Engineer: The target is a DUF1842 domain-containing protein from Citromicrobium.

Target sequence: MAEVGYYIVDLEVAPEGGAMPGAPNLTLKLGVNATNGEVNGQVTLTQAVQGGEHEFPVSGSIHHTGFGEDSLLVSLTGYYAQSVPPPAIGTYLVPFSAALAVDKSWNGTGSYTFGHNRMSRCNVTSTGS

Starting minibinder: SLSEEQQKKNQKMQKMMQELQKEMEEMIEEFEKKGPNASKDDFDKFVEELDEMMDNHMEAMLQ

Co-folded model of the target and the binder:
Amino acid sequence: MAEVGYYIVDLEVAPEGGAMPGAPNLTLKLGVNATNGEVNGQVTLTQAVQGGEHEFPVSGSIHHTGFGEDSLLVSLTGYYAQSVPPPAIGTYLVPFSAALAVDKSWNGTGSYTFGHNRMSRCNVTSTGS
Amino acid sequence: SLSEEQQKKNQKMQKMMQELQKEMEEMIEEFEKKGPNASKDDFDKFVEELDEMMDNHMEAMLQ
């Protein structure tokens, strides 16, 4: 079952009701170690505003719950640096977290937060190109 | 200095992120105990509780 165990998934996370103008877009490239359940990857978070594109690492874990078809639960955390507005100089960290509930094909639902923003009830789809 | 103060804030943020990750995993493991016997309502409530906990942690980190 988990005897050989590193694989990569590419995911898109988008709101169920469809994106509104200016809504964030989230994609994930995750490396999954099936032997120990560790997950590491890269987030691309895009908002249709100036300075709204962020690419940063995340890490977390995958758990098999046995619940229904969406039996894989994934928890992820990370952060990205945001520049302060000019004329000040410096950066601060913006926290990111995500929770996904997906089936064996990595399709399902999820939610994520970044800074003061919460995106609940998203669809998670594998884009596997 | 400003750089030193920001480094301390970053380290605090990183520790709080580790705590958040641990709490998410603990909640998932608790739900796992119900796993095959969970209802759709159990799962929906779990998701709402998880989202609320994540929001609360994020708000605390940003204060």

Analyst: Every structure and outcome here is predicted, with no binding measurements involved.

Engineer: In binder helix 2, Glu52 has no steady target contact. What does p.Glu52Asp do?

Analyst: Predicted binding stays about the same. Asp52 forms a salt bridge with target Arg118, apparently adding little. Only mutants that come out ahead are carried forward, so the parent sequence stays.

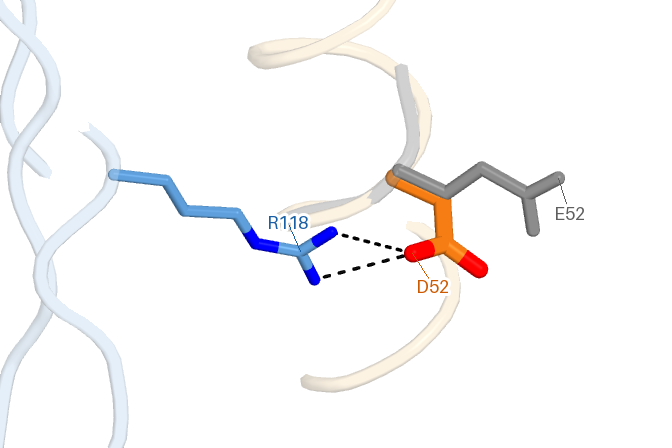
Binder p.Glu52Asp beside target Arg118, with the old side chain gray, the new one orange and target residues blue. The close-ups each come from a single predicted structure, whose polar contacts are dashed; the discussion ignores those that don't recur across predictions.

Engineer: What about p.Met13Trp with p.Met58Thr? Met13, in helix 1, touches target Leu93 and Pro95; Met58, in helix 2, touches target Pro95, Phe96 and Thr113.

Analyst: That is a large predicted loss. No reliable bound structure emerges, so contacts cannot explain it, and neither substitution can be singled out.

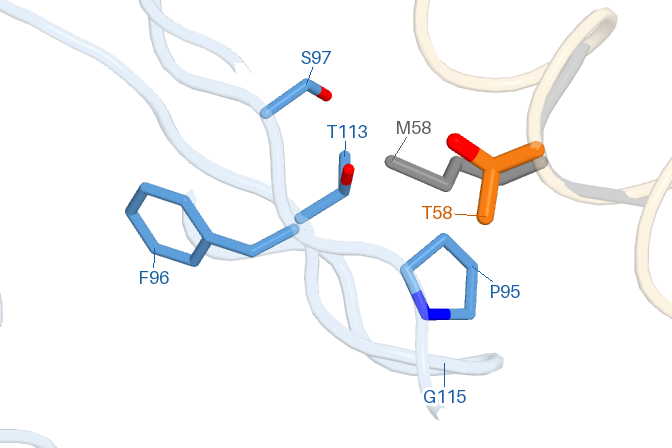
The p.Met58Thr site with target Pro95, Phe96 and Thr113.

Engineer: And p.Glu29Leu with p.Met54Asn? Glu29 rests against target His63, while Met54 lies across target Ser97, Ala98 and Ala99.

Analyst: The modelled interaction gets weaker. Leu29 keeps its contact, but Asn54 trades its packing for a hydrogen bond to target Ser97. That alanine-lined patch probably prefers a nonpolar cover.

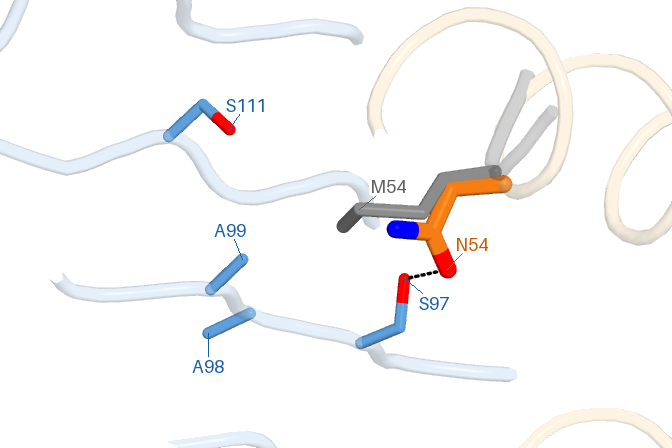
Binder p.Met54Asn with target Ser97, Ala98 and Ala99.

Engineer: How do p.Glu25Leu, p.Gly35Leu and p.Asp55Glu fare together? Glu25 hydrogen-bonds to target Ser61, loop residue Gly35 grazes target Thr65 through Phe67, and Asp55 forms a salt bridge with target Arg118.

Analyst: They come out far behind in the prediction. Leu25 meets target His63 and Leu35 meets target Thr65 and Phe67, but both polar links disappear, as do two hydrogen bonds from binder Gln21. The added packing seemingly cannot replace them.

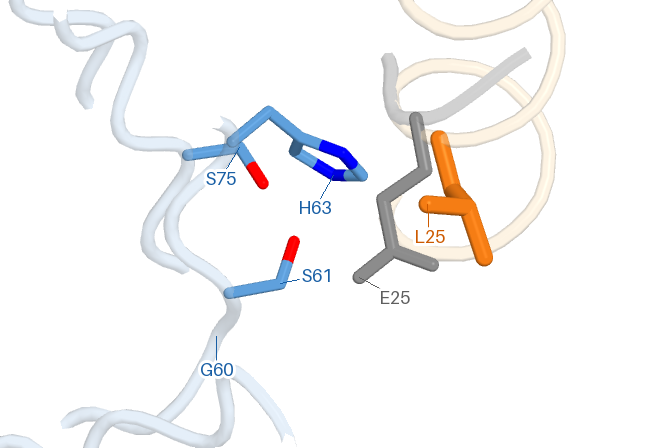
Binder p.Glu25Leu with target Ser61, His63 and Ser75.

Engineer: Phe43, in helix 2, leans on target Phe67. What happens with p.Phe43Arg?

Analyst: It is a much poorer predicted binder. Arg43 hydrogen-bonds to the backbone of target Asp70, and neither it nor binder Phe31 now rests against target Phe67. A charge probably suits this hydrophobic cluster badly.

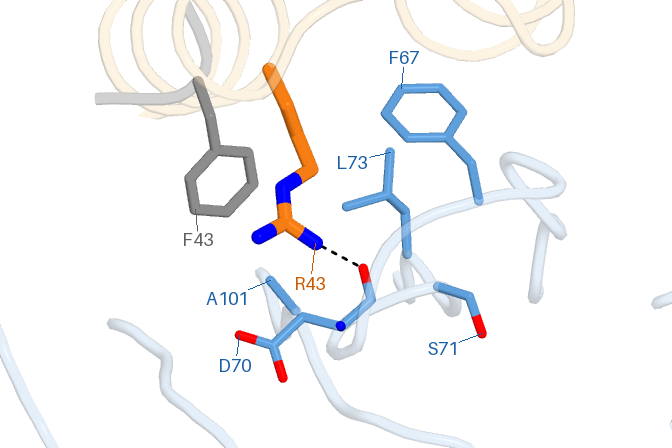
Binder p.Phe43Arg with target Phe67, Asp70 and Leu73.

Engineer: Its neighbor Asp44 has no lasting target contact. Does p.Asp44Glu matter?

Analyst: The prediction hardly moves. Glu44 keeps the charge and also finds no steady partner, although binder Asp51 now touches target Arg118.

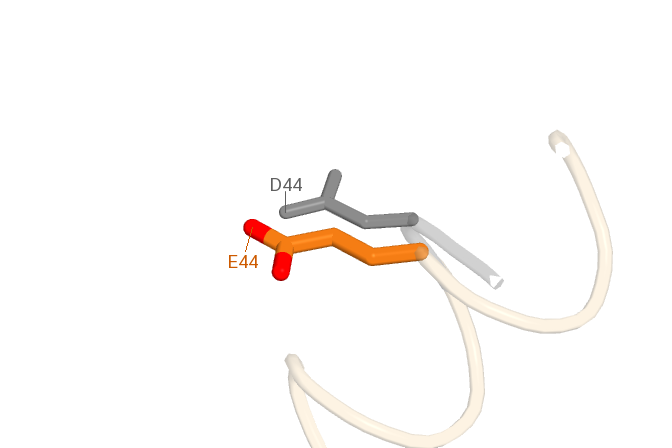
Binder p.Asp44Glu, with no target residue near enough to draw.

Engineer: What about p.Met13Tyr with p.Met17Phe? Met13 contacts target Leu93 and Pro95, and Met17, one turn along, contacts target Thr77 and Pro95.

Analyst: The pair is predicted to diminish binding sharply. The binder's placement becomes uncertain, leaving no contacts to interpret. Two rigid rings may crowd a space that flexible methionines fit.

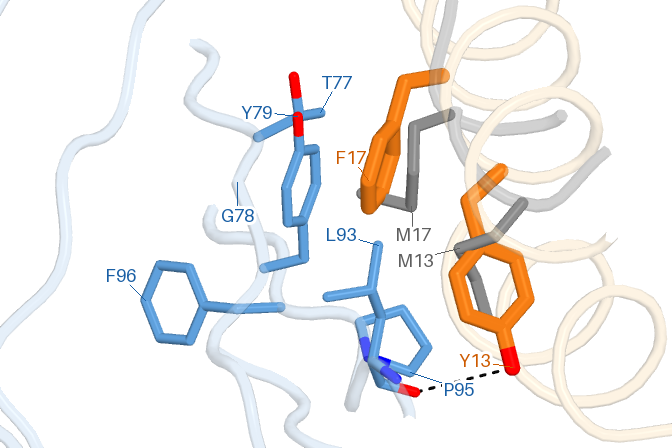
The p.Met13Tyr and p.Met17Phe sites with target Thr77, Leu93 and Pro95.

Engineer: Consider p.Gln21Leu with p.Glu59Ser. Gln21, in helix 1, hydrogen-bonds to target Ser75 and Thr77, including the latter's backbone; binder Glu59 has no steady partner.

Analyst: The modelled interaction gets much weaker. Leu21 lies against target Gly60, Ser75 and Thr77, while binder Ser59 stays unengaged. The likely cause is that leucine's side chain cannot form hydrogen bonds.

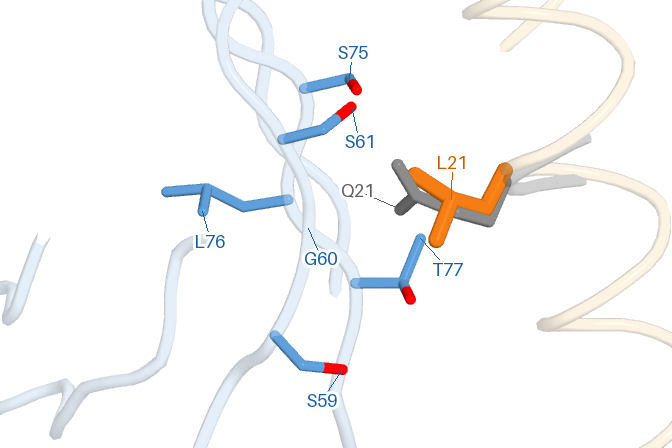
Binder p.Gln21Leu with target Gly60, Ser75 and Thr77.

Engineer: What does p.Phe43Tyr do, where the old ring meets target Phe67?

Analyst: It comes out about level in the prediction. Tyr43 touches target Phe67 and Leu73, while binder Lys40 replaces binder Phe31 and Ala38 against that target ring. Keeping a largely nonpolar side chain seems sufficient.

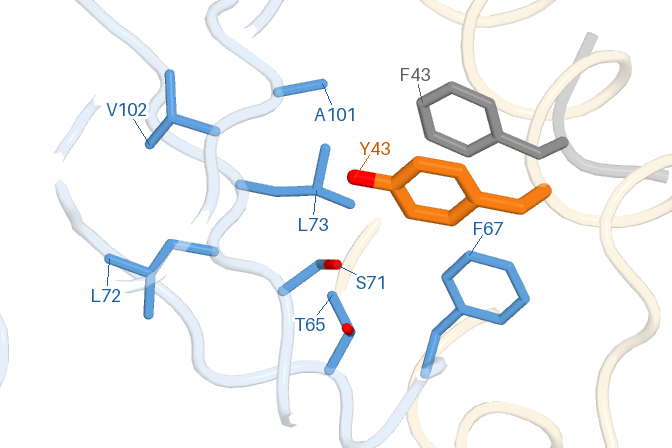
Binder p.Phe43Tyr with target Phe67 and Leu73.

Engineer: And p.Leu2Tyr with p.Met13Ser? Leu2, at the start of helix 1, has no stable contact; Met13 covers target Leu93 and Pro95.

Analyst: This mutant is a poorer predicted binder. Tyr2 reaches target Ile89 and Gly90, but Ser13 holds no steady contact. Losing that hydrophobic packing probably outweighs the addition at the tip.

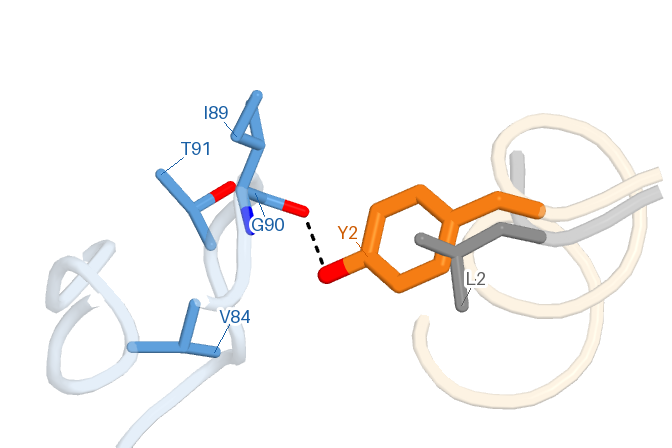
Binder p.Leu2Tyr with target Ile89 and Gly90.

Engineer: How about p.Gln21Glu with p.Pro36Glu? Gln21 bonds to target Ser75 and Thr77, and loop residue Pro36 skims target Thr65 and Gly66.

Analyst: The predicted loss is large. Glu21 keeps only a hydrogen bond to target Thr77, and Glu36 remains peripheral. Glutamine's amide both donates and accepts hydrogen bonds, whereas charged glutamate only accepts, which may explain the result.

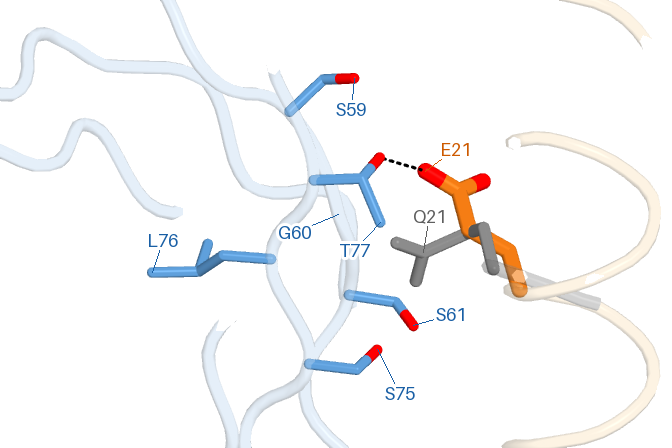
Binder p.Gln21Glu with target Ser75 and Thr77.

Engineer: Met17 sits against target Thr77 and Pro95. What follows from p.Met17Leu?

Analyst: The modelled interaction gets stronger, and this becomes the parent sequence. Leu17 keeps both contacts and adds target Tyr79, while binder Glu25 gains target His63. Branched, less flexible leucine probably fills this spot more snugly.

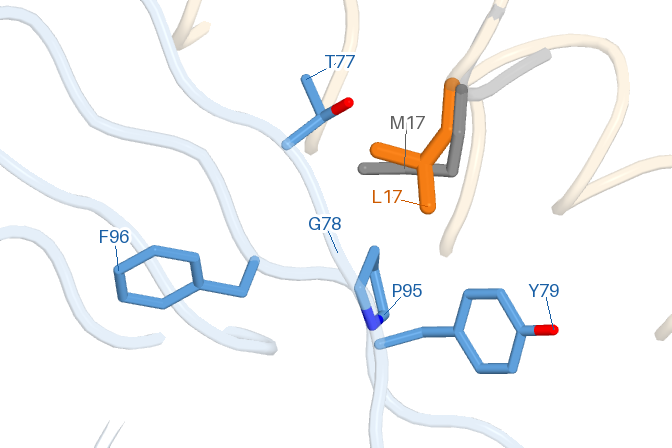
Binder p.Met17Leu with target Thr77, Tyr79 and Pro95.

Engineer: What about p.Gln14Lys with p.His57Tyr? Gln14 hydrogen-bonds to target Tyr79 and touches target Leu93; His57, in helix 2, has no steady contact.

Analyst: The pair comes out ahead in the prediction, and both join the parent sequence. Lys14 lies against target Tyr79 without the hydrogen bond, and Tyr57 stays unengaged. The contacts do not explain the gain or show which substitution supplies it.

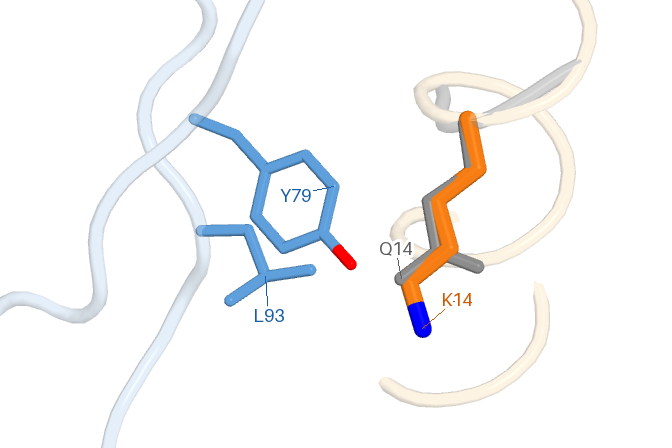
Binder p.Gln14Lys with target Tyr79 and Leu93.

Engineer: Take p.Leu2Glu, p.Gln21Val and p.Asp51Ser. Leu2 grazes target Thr91, Gln21 bonds to the side chains and backbones of target Ser75 and Thr77, and Asp51 bonds to target Ser111.

Analyst: Predicted binding falls steeply, with no dependable bound arrangement to inspect. Removing the Gln21 amide is a plausible cause, though the other substitutions may contribute.

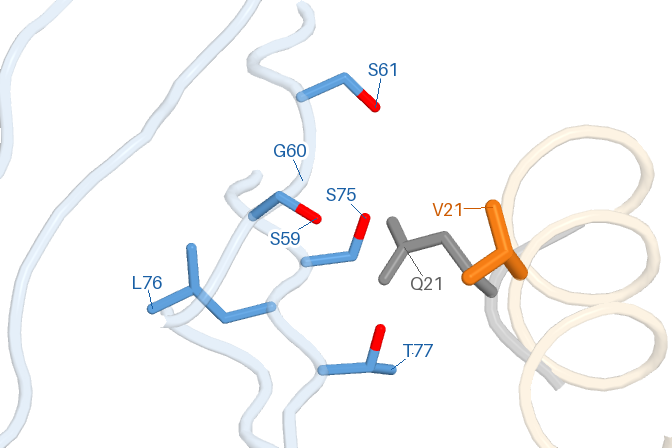
The p.Gln21Val site with target Ser75 and Thr77.

Engineer: And p.Met13Val, p.Gly35Asn and p.Asn37Gly? Met13 now touches target Tyr79, Leu93 and Pro95. In the binder loop, Gly35 skims target Thr65 through Phe67, and Asn37 has no steady partner.

Analyst: Together they are predicted to boost binding, and all enter the parent sequence. Val13 retains target Leu93 and Pro95, Asn35 has no stable contact, and Gly37 grazes target Phe67. Binder Asn10 gains a hydrogen bond to the backbone of target Leu93, and binder Phe31 shifts onto target Leu73. Compact valine may let the helix settle, but the loop changes could matter as much.

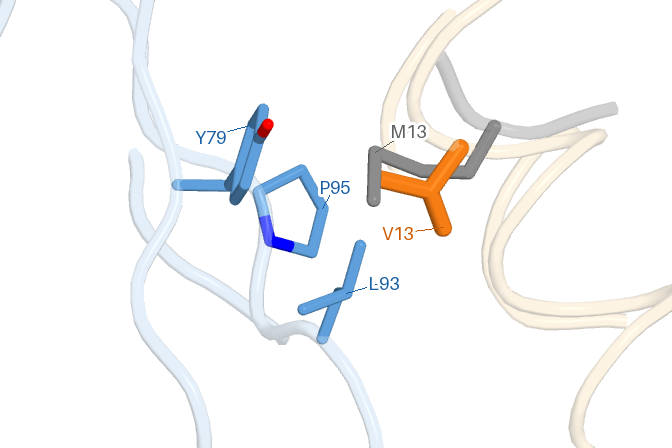
Binder p.Met13Val with target Tyr79, Leu93 and Pro95.

Engineer: What of p.Phe43Leu with p.Asp55Glu? Phe43 now contacts target Thr65 and Leu73, and Asp55 pairs with target Arg118.

Analyst: Predicted binding is essentially unchanged, so neither is kept. Leu43 holds target Leu73, and Glu55 touches target Arg118 without a salt bridge. Neither the ring nor that bridge appears essential.

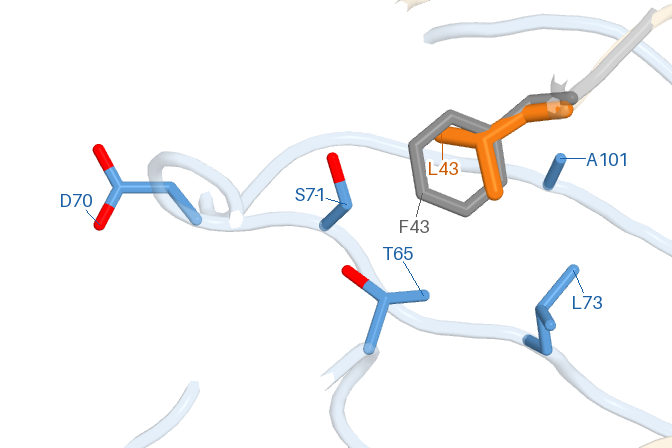
Binder p.Phe43Leu with target Thr65 and Leu73.

Engineer: Leu17 sits among target Thr77, Tyr79 and Pro95. How does p.Leu17Glu fare?

Analyst: It comes out far behind in the prediction. Glu17 hydrogen-bonds to target Thr77 but leaves target Pro95, and binder Gln21 moves from target Ser75 to target Ser59. Burying a charge here is probably costly and seems to disturb the neighboring bonds.

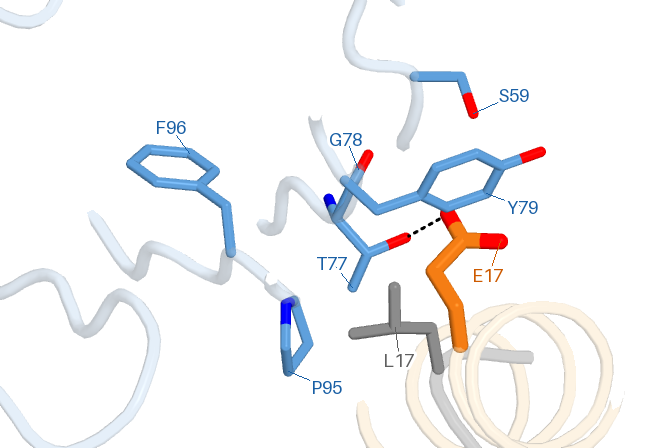
Binder p.Leu17Glu with target Thr77, Tyr79 and Pro95.

Engineer: And p.Glu29Arg with p.Gly37Asn? Glu29 only brushes target His63, as Gly37 does target Phe67.

Analyst: The modelled interaction holds about steady, and the parent sequence stays. Both contacts remain marginal, which probably explains why even a charge reversal is tolerated.

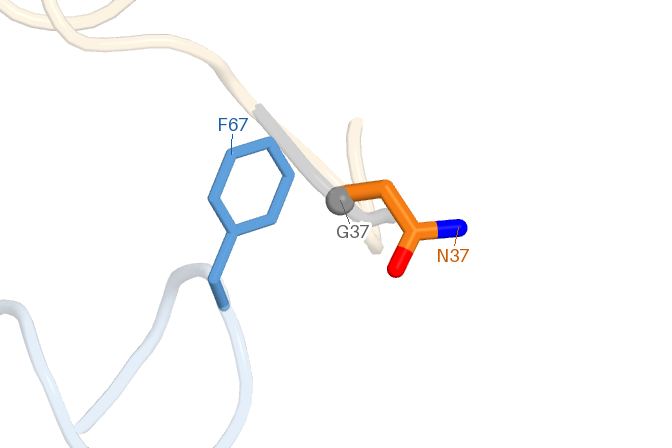
Binder p.Gly37Asn with target Phe67.

Engineer: What about p.Val13Ala with p.Ile28Gly? Val13 meets target Leu93 and Pro95; Ile28, further along helix 1, meets target His63 and Leu73.

Analyst: This is a far poorer predicted binder. Ala13 loses its steady contacts, Gly28 merely grazes target His63, and binder Gln21 lets go of target Ser75. Both replacements are probably too small to pack, and glycine may also loosen the helix.

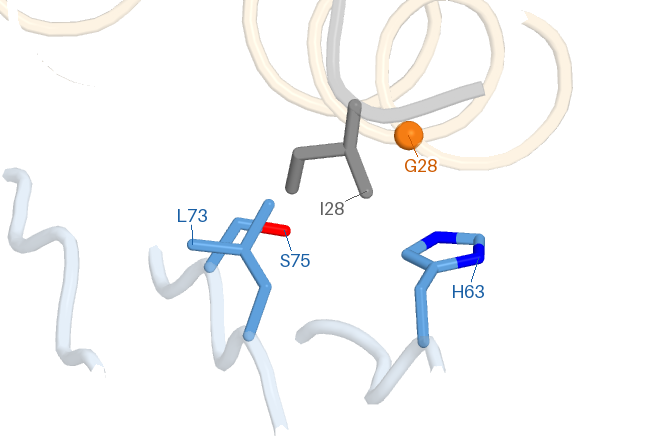
Binder p.Ile28Gly with target His63, Leu73 and Ser75.

Engineer: Which design is best overall?

Analyst: The one carrying p.Met13Val, p.Gln14Lys, p.Met17Leu, p.Gly35Asn, p.Asn37Gly and p.His57Tyr. It is a far better predicted binder than the starting design, with a confidently modelled interface.

Final sequence: SLSEEQQKKNQKVKKMLQELQKEMEEMIEEFEKKNPGASKDDFDKFVEELDEMMDNYMEAMLQ

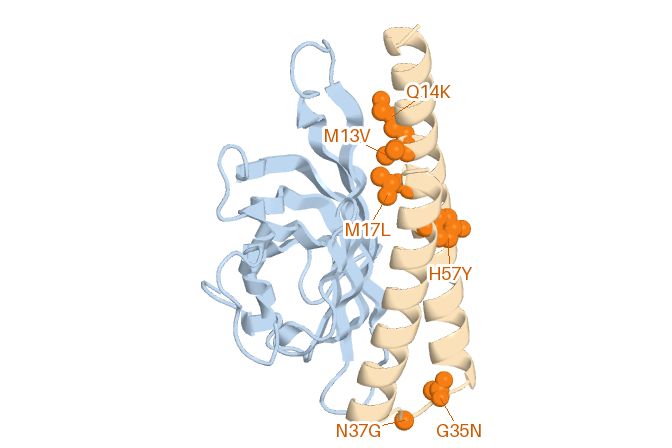
The final complex, with the target pale blue, the binder pale orange and side chains differing from the start as orange spheres.

Engineer: What does this target want from a binder?

Analyst: The predictions favor a polar center flanked by nonpolar packing. On helix 1, that means Gln21 hydrogen-bonding to target Ser75 and Thr77, with Glu25 bonding to target Ser61. To one side, they favor medium-sized hydrophobic residues at binder positions 13 and 17, against target Tyr79, Leu93 and Pro95; Leu17 is the only gain traced to a single substitution. To the other, they favor Ile28 and an aromatic or aliphatic residue at binder position 43, against target Leu73. On helix 2, they favor long nonpolar side chains, with Met54 over target Ser97 through Ala99 and Met58 over target Pro95 and Phe96.

They disfavor glutamate at binder position 17 and arginine at 43. Combined substitutions also argue against replacing Gln21, placing bulky rings or tiny side chains at 13, and stripping the packing from 28, 54 or 58. A new hydrogen bond is unlikely to repay lost hydrophobic contact.